# Reading a Predicted Interface: A Minibinder Against a SpoIIAA-like Protein

The target is a SpoIIAA-like protein from Phyllobacteriaceae.

Target sequence: MLPLDRIPAVKRVGTSTLQVFALEISDDFSSADAENMLGLLEGAYTIRDRINLLIRIVGLQSFDVSDLSGDTARLLREETSEHVARCAIIGESGWASDIASLLSPRIEIETFDPDDEERAWAFVGAVEAAGKA

Starting minibinder, the first reference: SFKKELDKIIKELEKIKKEAKPNDALTLLEIIGLLKKIKNDVKPGTYKVRFEVKDKGDKKQVNLQLTHTDKKGHEFYFYFNQLVELKPSKNQ

This is the structural model for those sequences.
């Protein structure tokens, strides 16, 4: 279990519609961050059974999910297969590939350069709400 | 009991949600919904839950850890760790 004062690598990004769920991933992504991502997604599935997913990678320095249990990894993949139609990943191709490996291979996943973020949002059908309201 | 502990956690999350900025209030609403679903459909096996909230000024760090071990020994681990931004106080 991680200490309570650890800054999570995963945070919710505001969206223009509940149909789209967006996350930002930064710094050091560990197995605990994959578990946090699963928890956030499971919460989202209670509001909408079927969503599009946007993942924005900003300043990621490491990716290490070696401690993630097989049962949890399988659940994450199975639930995204069931609940996610499209996924846009914004970021460097290496990091995007690492993050995509956590998701179902049956999802329509597209990777976008940071300069191309607007196309990523269009792909999932939303705009960023910027967390202001 | 497990259900009573979930009720206590849900009540605390509801209090935080009322003071949270809209994006974080939505996230808390989603997590509350998930906990209610779990409470209303408890599966066979063992549940362990740990819940902590730390004040961080205009934010609260909310940490929820739930483990379910089914009869076959398969473990599910739910983890929620977010910095929840709070609305400004009226007295500010």
């Amino acid at each position: 279990m991680l200490p309570l004062d650890r800054i999570p690598a995963v945070k919710r990004v505001g969206t223009s519609t509940l149909q789209v769920f967006a996350l930002e991933i930064s710094d050091d992504f560990s197995s605990a961050d994959a578990e946090n991502m699963l928890g956030l997604l499971e919460g989202a599935y209670t509001i909408r059974d079927r969503i599009n997913l946007l993942i924005r990678i900003v300043g990621l320095q490491s990716f290490d999910v070696s401690d993630l249990s097989g049962d949890t990894a399988r659940l994450l993949r199975e639930e995204t297969s069931e609940h996610v139609a499209r996924c846009a990943i914004i970021g460097e191709s290496g990091w995007a590939s690492d993050i995509a490996s956590l998701l179902s291979p049956r999802i329509e996943i597209e990777t976008f350069d940071p300069d191309d973020e607007e196309r990523a949002w269009a792909f999932v059908g939303a705009v960023e709400a910027a967390g202001k309201a | 009991s497990f259900k009573k502990e979930l009720d206590k956690i849900i009540k605390e999350l509801e209090k935080i949600k009322k003071e949270a900025k809209p994006n974080d209030a939505l996230t808390l609403l989603e997590i509350i919904g998930l906990l209610k679903k779990i409470k209303n459909d408890v599966k066979p096996g063992t549940y362990k839950v740990r819940f902590e909230v730390k004040d961080k000024g205009d934010k609260k760090q909310v940490n929820l850890q739930l483990t379910h071990t089914d009869k076959k020994g398969h473990e599910f681990y739910f983890y929620f760790n977010q910095l929840v931004e709070l609305k400004p106080s009226k007295n500010q």

Every structure and effect described here is what a prediction model expects, not a measurement, and real binding may differ.

## 1. Asn81 and Gln82

Q: Binder Asn81, late in strand 3, uses its side chain to hydrogen-bond the backbone of target Arg6, packs against Pro8, and pairs through its own backbone with Asn36. Its neighbor Gln82 rests on Leu40. What does N81D + Q82L do?

A: Predicted binding is greatly reduced, and the reference stays. The model no longer settles on a trustworthy pose, so no new contacts can be read. Losing Asn81's neutral amide may contribute, but the two replacements are not separated.

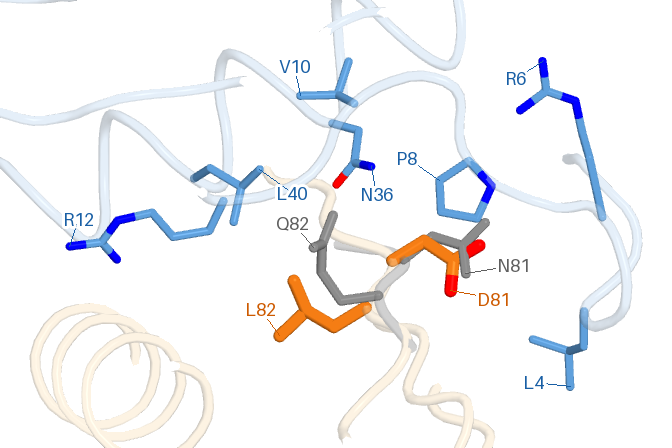
N81D + Q82L, with the old side chains gray, the new ones orange and target residues including Arg6, Pro8, Asn36 and Leu40 blue. These views use one predicted model apiece and draw its polar contacts as dashes; some don't hold up in repeat predictions, and the text doesn't count them.

## 2. Leu26 and Glu52

Q: In helix 2 of the binder, Leu26 packs against target Arg12 and Leu18. On strand 1, Glu52 lies against Leu4. How does L26I + E52Q fare?

A: The modelled interface improves, and both replacements carry forward into the new reference. Ile26 keeps Leu18 but not Arg12, while Gln52 still covers Leu4. Removing a negative charge beside greasy Leu4 may help, though the pair leaves the credit unassigned.

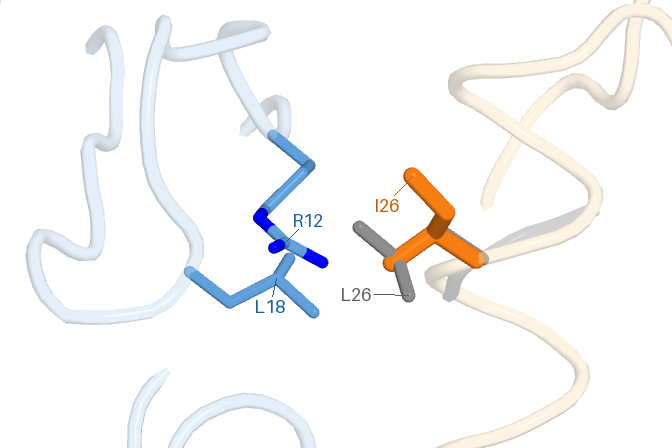
L26I beside target residues Arg12 and Leu18.

## 3. Phe80 and Asn81

Q: Strand 3 is revisited with F80N + N81L. Phe80 packs on target Leu40, and Asn81 still holds Arg6, Pro8 and Asn36. Does a greasy residue at 81 suit the site?

A: This candidate scores below the reference, which stays. Leu81 packs on Ile7 and Pro8 but loses the hydrogen bonds to Arg6 and Asn36, Asn80 hardly meets Leu40, and the whole pose moves. The likely cost is lost polar pairing at 81 together with lost aromatic bulk at 80.

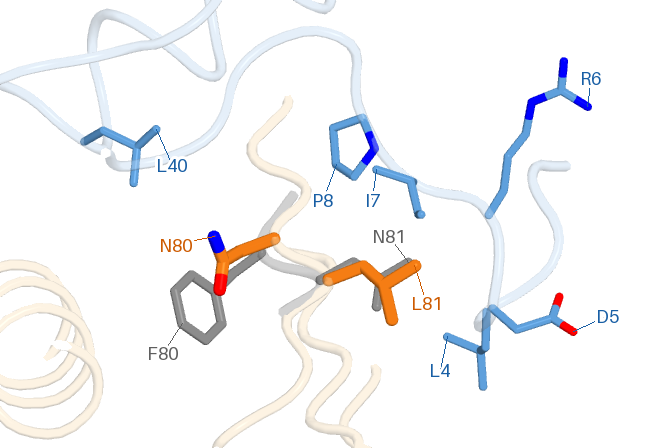
F80N + N81L near target residues Arg6, Ile7, Pro8 and Leu40.

## 4. Asn81 and Gln82 again

Q: Now the candidate is N81M + Q82N. Asn81's contacts are as before, while Gln82 packs on Leu40 and its side chain hydrogen-bonds the backbone of target Val10 and Arg12. What changes?

A: Predicted binding is reduced, so the reference remains. Met81 packs on Arg6 and Pro8 and keeps the backbone bond to Asn36, but has no side-chain hydrogen bond to Arg6. Asn82 has no lasting contact with the target. The shorter Asn may not reach, and Met lacks the amide; either could matter.

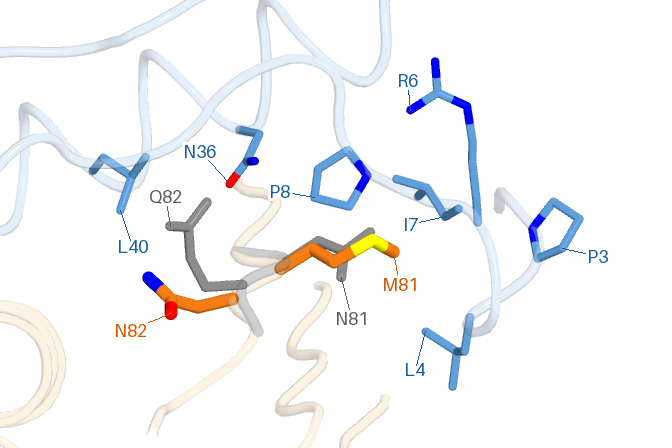
N81M + Q82N near target residues Arg6, Pro8, Asn36 and Leu40.

## 5. Tyr79

Q: Tyr79, central in the binder's strand 3, packs against target Leu2, Ala32, Glu35 and Asn36, and its backbone pairs with that of Glu35. What follows from Y79E?

A: The candidate scores far below the reference, which is kept. No reliable pose emerges. A plausible reason is that an aromatic ring gives way to a negative charge close to the target's own Glu35.

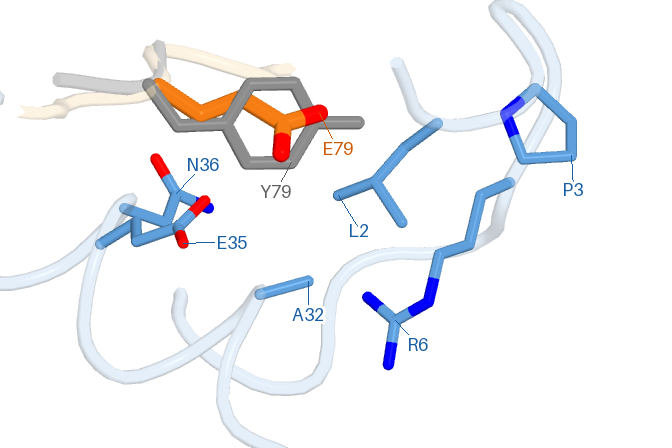
Y79E, with target residues Leu2, Ala32, Glu35 and Asn36.

## 6. Glu75

Q: Glu75 opens the contacting stretch of strand 3, its backbone hydrogen-bonding target Ser69, Asp71 and Thr72. Does E75Q, a change of charge with little change of size, matter?

A: The modelled interface deteriorates, and the reference stands. Only the backbone bond to Asp71 survives, and nearby Phe78 trades Leu38, Glu42 and Leu75 for Gly39. Why a neutral side chain would cause this is not clear from the contacts.

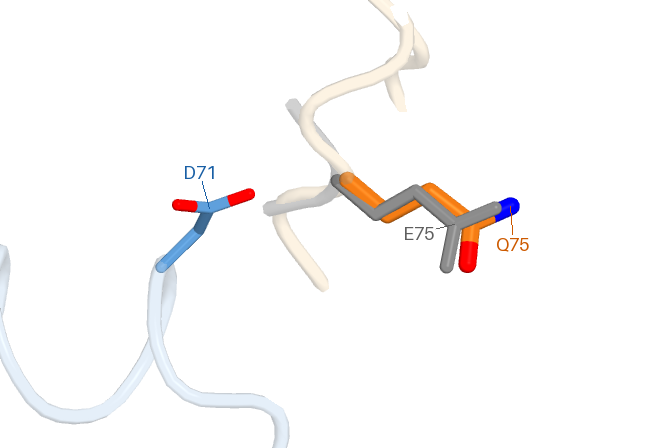
E75Q beside target residue Asp71.

## 7. Glu30 and Arg50

Q: Glu30, in helix 2, forms a salt bridge with target Arg12 and packs on Gly43, Ala44 and Ile47. Arg50, on strand 1, packs on Met1 and Leu4. Can E30D + R50K, which keeps both charges, do as well?

A: No: predicted binding is reduced, and the reference holds. Asp30 touches only Gly43, and Lys50 only Met1. Asn23 picks up hydrogen bonds to Arg12 and Gly14. Reduced contact at the two changed positions is a likely reason, with their shares unknown.

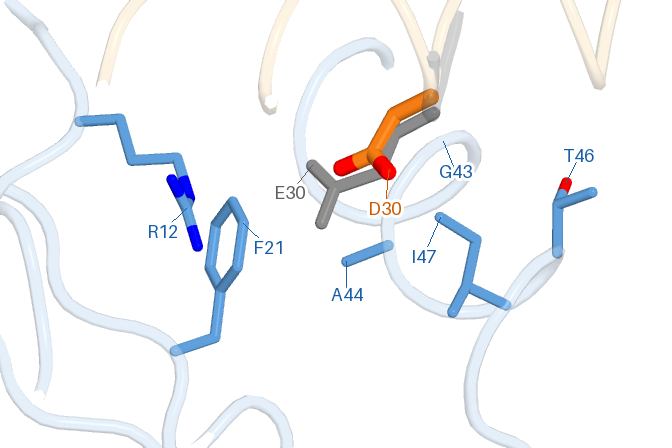
E30D among target residues Arg12, Gly43, Ala44 and Ile47.

## 8. Asn23 and Glu30

Q: Here E30D returns with N23A. Asn23, earlier in helix 2, only grazes target Gly14, while Glu30 has the contacts just described. What happens?

A: The candidate scores below the reference, which does not change. Yet Asp30 keeps the Arg12 salt bridge and its packing, and Ala23 gains a backbone pairing with Ala130. The visible losses are on strand 3, where His74 and Glu75 let go of Asp71. The contacts at the replaced positions don't explain the result.

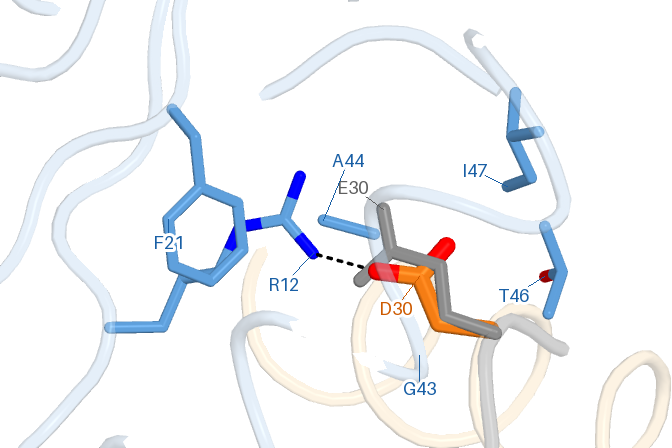
E30D among target residues Arg12, Gly43, Ala44 and Ile47, from the candidate that also carries N23A.

## 9. Glu75 and Phe78

Q: Phe78 on strand 3 packs against target Leu38, Glu42 and Leu75, and Glu75 keeps its three backbone bonds. What does E75F + F78V bring?

A: Predicted binding is reduced; the reference stays. Phe75 merely skims Asp71, and Val78 merely skims Glu42. Val is smaller than Phe and probably fills less of the space at 78, but Phe75 may share the blame.

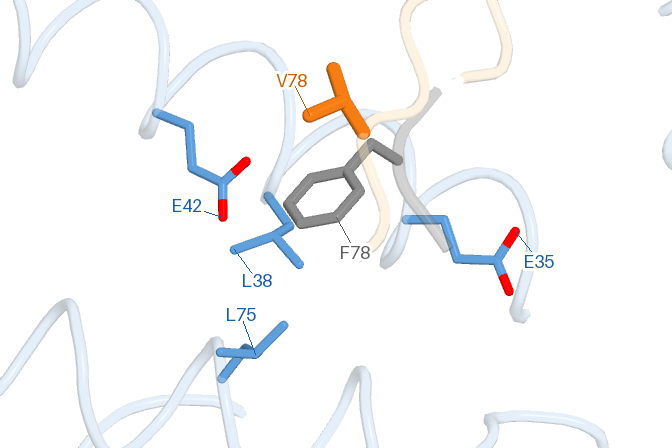
F78V near target residues Leu38, Glu42 and Leu75.

## 10. Tyr77

Q: Tyr77, on strand 3, packs on target Glu35 and Ser69, and its backbone hydrogen-bonds Thr72. How does the model judge Y77R?

A: It scores above the reference, and Arg77 carries forward. The new side chain forms a salt bridge with Glu35 and a hydrogen bond to Ser69. A positive charge facing an acidic residue is the likely gain, and this time the replacement stands alone.

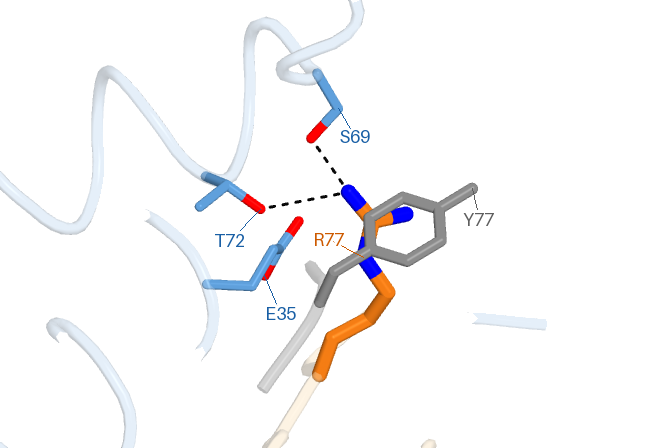
Y77R with target residues Glu35, Ser69 and Thr72.

## 11. Ile26 and Arg77

Q: Ile26 now only brushes target Arg12 and Leu18, while Arg77 holds Glu35 and Ser69. Does I26W + R77K shift the balance?

A: Predicted binding is essentially unchanged, so the reference is retained. Trp26 packs on Leu18 and Ala133; Lys77 keeps the Glu35 salt bridge but loses Ser69. Extra aromatic contact may offset the lost hydrogen bond, though the pair cannot show that.

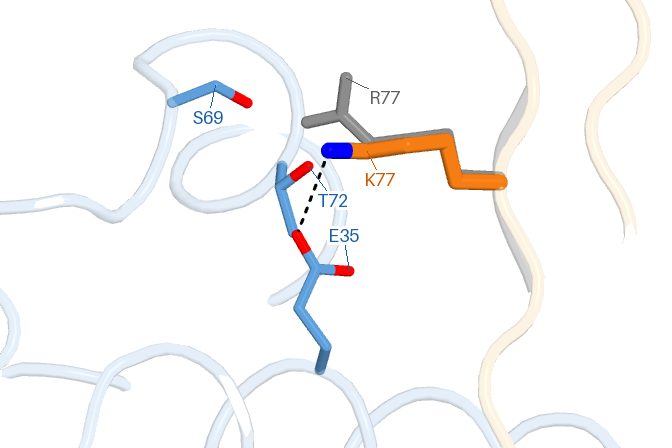
R77K with target residues Glu35, Ser69 and Thr72.

## 12. Ile26

Q: With target Arg12 within reach of Ile26's light contacts, what does a negative charge do there, as in I26E?

A: The modelled interface deteriorates, and Ile26 stays in the reference. Glu26 does form a salt bridge with Arg12, but contact with Leu18 is gone. A charged side chain probably suits the greasy Leu18 side poorly, and the new bridge does not make up for it.

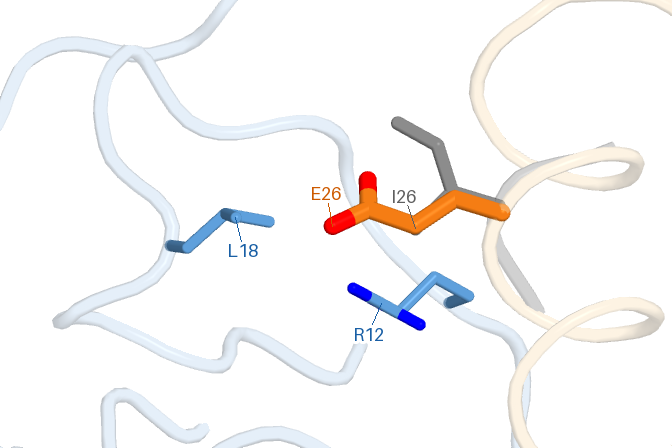
I26E beside target residues Arg12 and Leu18.

## 13. Lys54

Q: Lys54, on strand 1, forms a salt bridge with target Asp5. What if its charge is reversed by K54E?

A: Predicted binding is reduced, and the reference keeps Lys54. Glu54 has no stable contact with the target, and Arg77 loses its bond to Ser69. Two negative charges, Glu54 and Asp5, would be expected to repel.

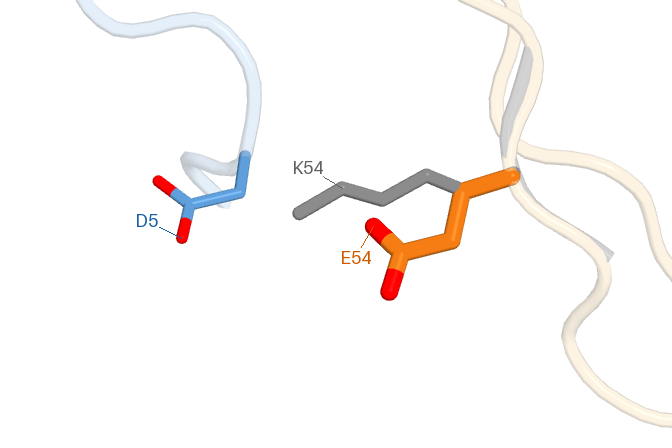
K54E facing target residue Asp5.

## 14. Glu75 and Phe76

Q: In the current reference Glu75 has no lasting target contact, and its neighbor Phe76 packs on target Glu42. What does E75K + F76R do on this strand?

A: The candidate scores above the reference, and both replacements carry forward. Arg76 packs on Leu38 and forms a salt bridge with Glu42, while Lys75 just grazes Glu35. The pose shifts too, with Asn23 now bonding to the backbone of Ala130. Positive charge near acidic residues is a reasonable explanation, but the two are not isolated.

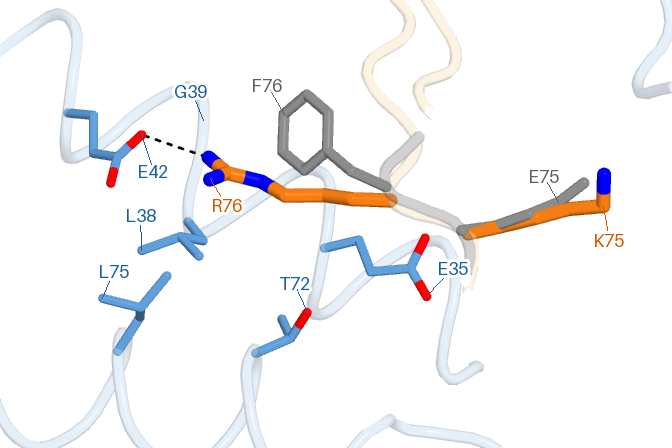
E75K + F76R near target residues Glu35, Leu38 and Glu42.

## 15. Phe78

Q: In the shifted pose, Phe78 packs on target Asn36, Gly39 and Leu40. Is a larger aromatic, F78W, an equal fit?

A: It scores below the reference, so Phe78 remains. Trp78 hydrogen-bonds Glu42 but gives up all three packing contacts, and the pose moves again. The bulkier ring system may simply not fit where Phe does.

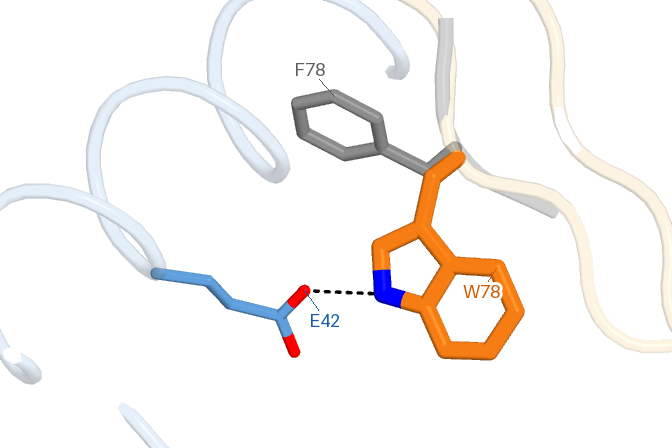
F78W beside target residue Glu42.

## 16. Glu30

Q: Glu30 still bridges to target Arg12 and packs on Phe21 and Gly43. What remains when E30Q removes only the charge?

A: Predicted binding is reduced, and Glu30 is kept. Gln30 packs on Gly43 and Ile47, but a neutral side chain cannot form the salt bridge with Arg12, which is the likely loss.

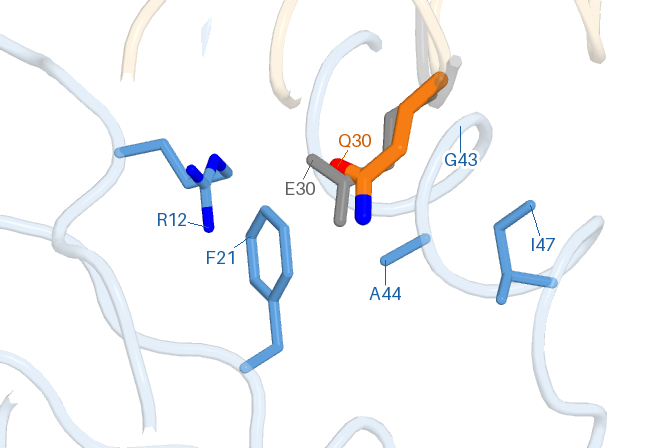
E30Q among target residues Arg12, Phe21, Gly43 and Ile47.

## 17. Gln65 and Arg76

Q: Gln65, on strand 2, packs on target Leu2 and hydrogen-bonds its backbone through the side chain. Arg76 holds Leu38 and Glu42. How does Q65W + R76K compare?

A: The modelled interface deteriorates; the reference stays. Trp65 packs on Leu2 and Leu4 without the hydrogen bond, and Lys76 scarcely meets Glu42. The weakened polar contacts at both positions may outweigh the added greasy surface.

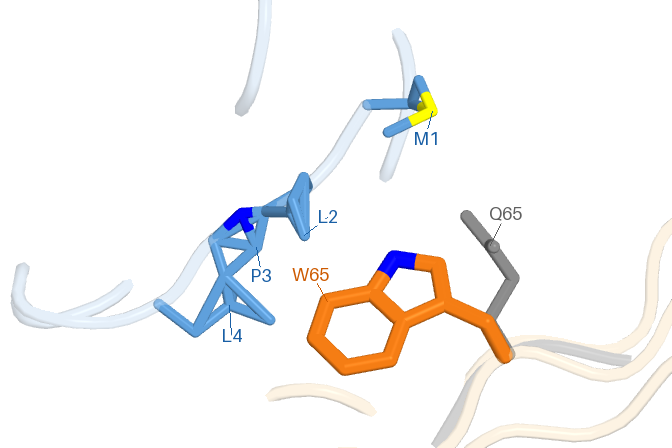
Q65W near target residues Met1, Leu2, Pro3 and Leu4.

## 18. Glu30 and Arg76

Q: Both of these residues form salt bridges, Glu30 with target Arg12 and Arg76 with target Glu42. What if both charges are reversed, as E30K + R76E?

A: Predicted binding is greatly reduced, the model finds no dependable pose, and the reference stands. Each replacement would set like charges against each other, a likely cause, though their separate effects are unknown.

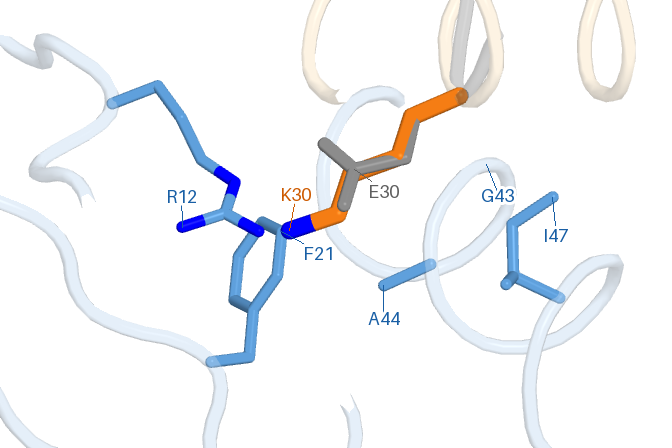
E30K among target residues Arg12, Phe21, Gly43 and Ile47.

## The overall best

The best design is the reference set in trial 14, carrying L26I, E52Q, E75K, F76R and Y77R. It scores far above the start.

Final sequence: SFKKELDKIIKELEKIKKEAKPNDAITLLEIIGLLKKIKNDVKPGTYKVRFQVKDKGDKKQVNLQLTHTDKKGHKRRFYFNQLVELKPSKNQ

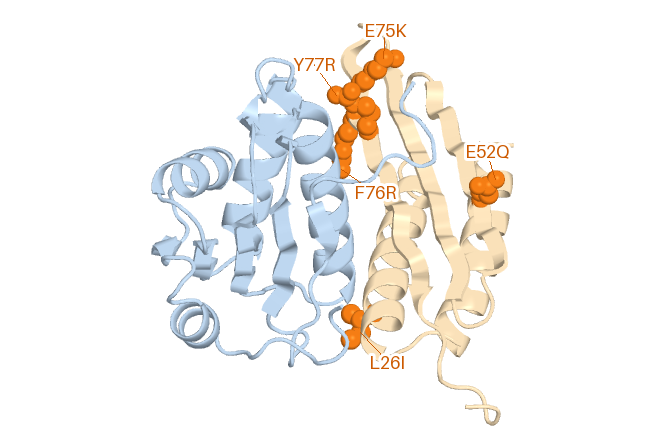
The whole predicted complex, with the target pale blue, the binder pale orange and the side chains that differ from the start shown as orange spheres.

## What this target wants from a binder

The predictions favor matching charge along two elements. In helix 2, position 30 favors Glu, facing target Arg12: neutral Gln alone does worse, and the Asp and Lys candidates also fall, though each has a partner replacement. On strand 3, position 77 favors a positive residue facing Glu35; Arg helps on its own. Arg76, facing Glu42, looks useful, but it arrived with Lys75. On strand 1, Lys54 suits Asp5.

Aromatic residues matter between these charges. Phe78 is preferred over Trp, and probably over Val, while Tyr79 should not become Glu. At 81, Asn looks best: Asp, Leu and Met all coincide with losses, always alongside a second replacement. Position 26 favors an uncharged, greasy side chain near Leu18.

What to avoid, on these predictions, is negative charge near Asp5, Glu35 or Glu42, and positive charge near Arg12. Position 75 stays unresolved, since Gln alone does worse while Lys appears only in a successful pair. A new contact is also no guarantee: Glu26 gains a salt bridge and still scores lower.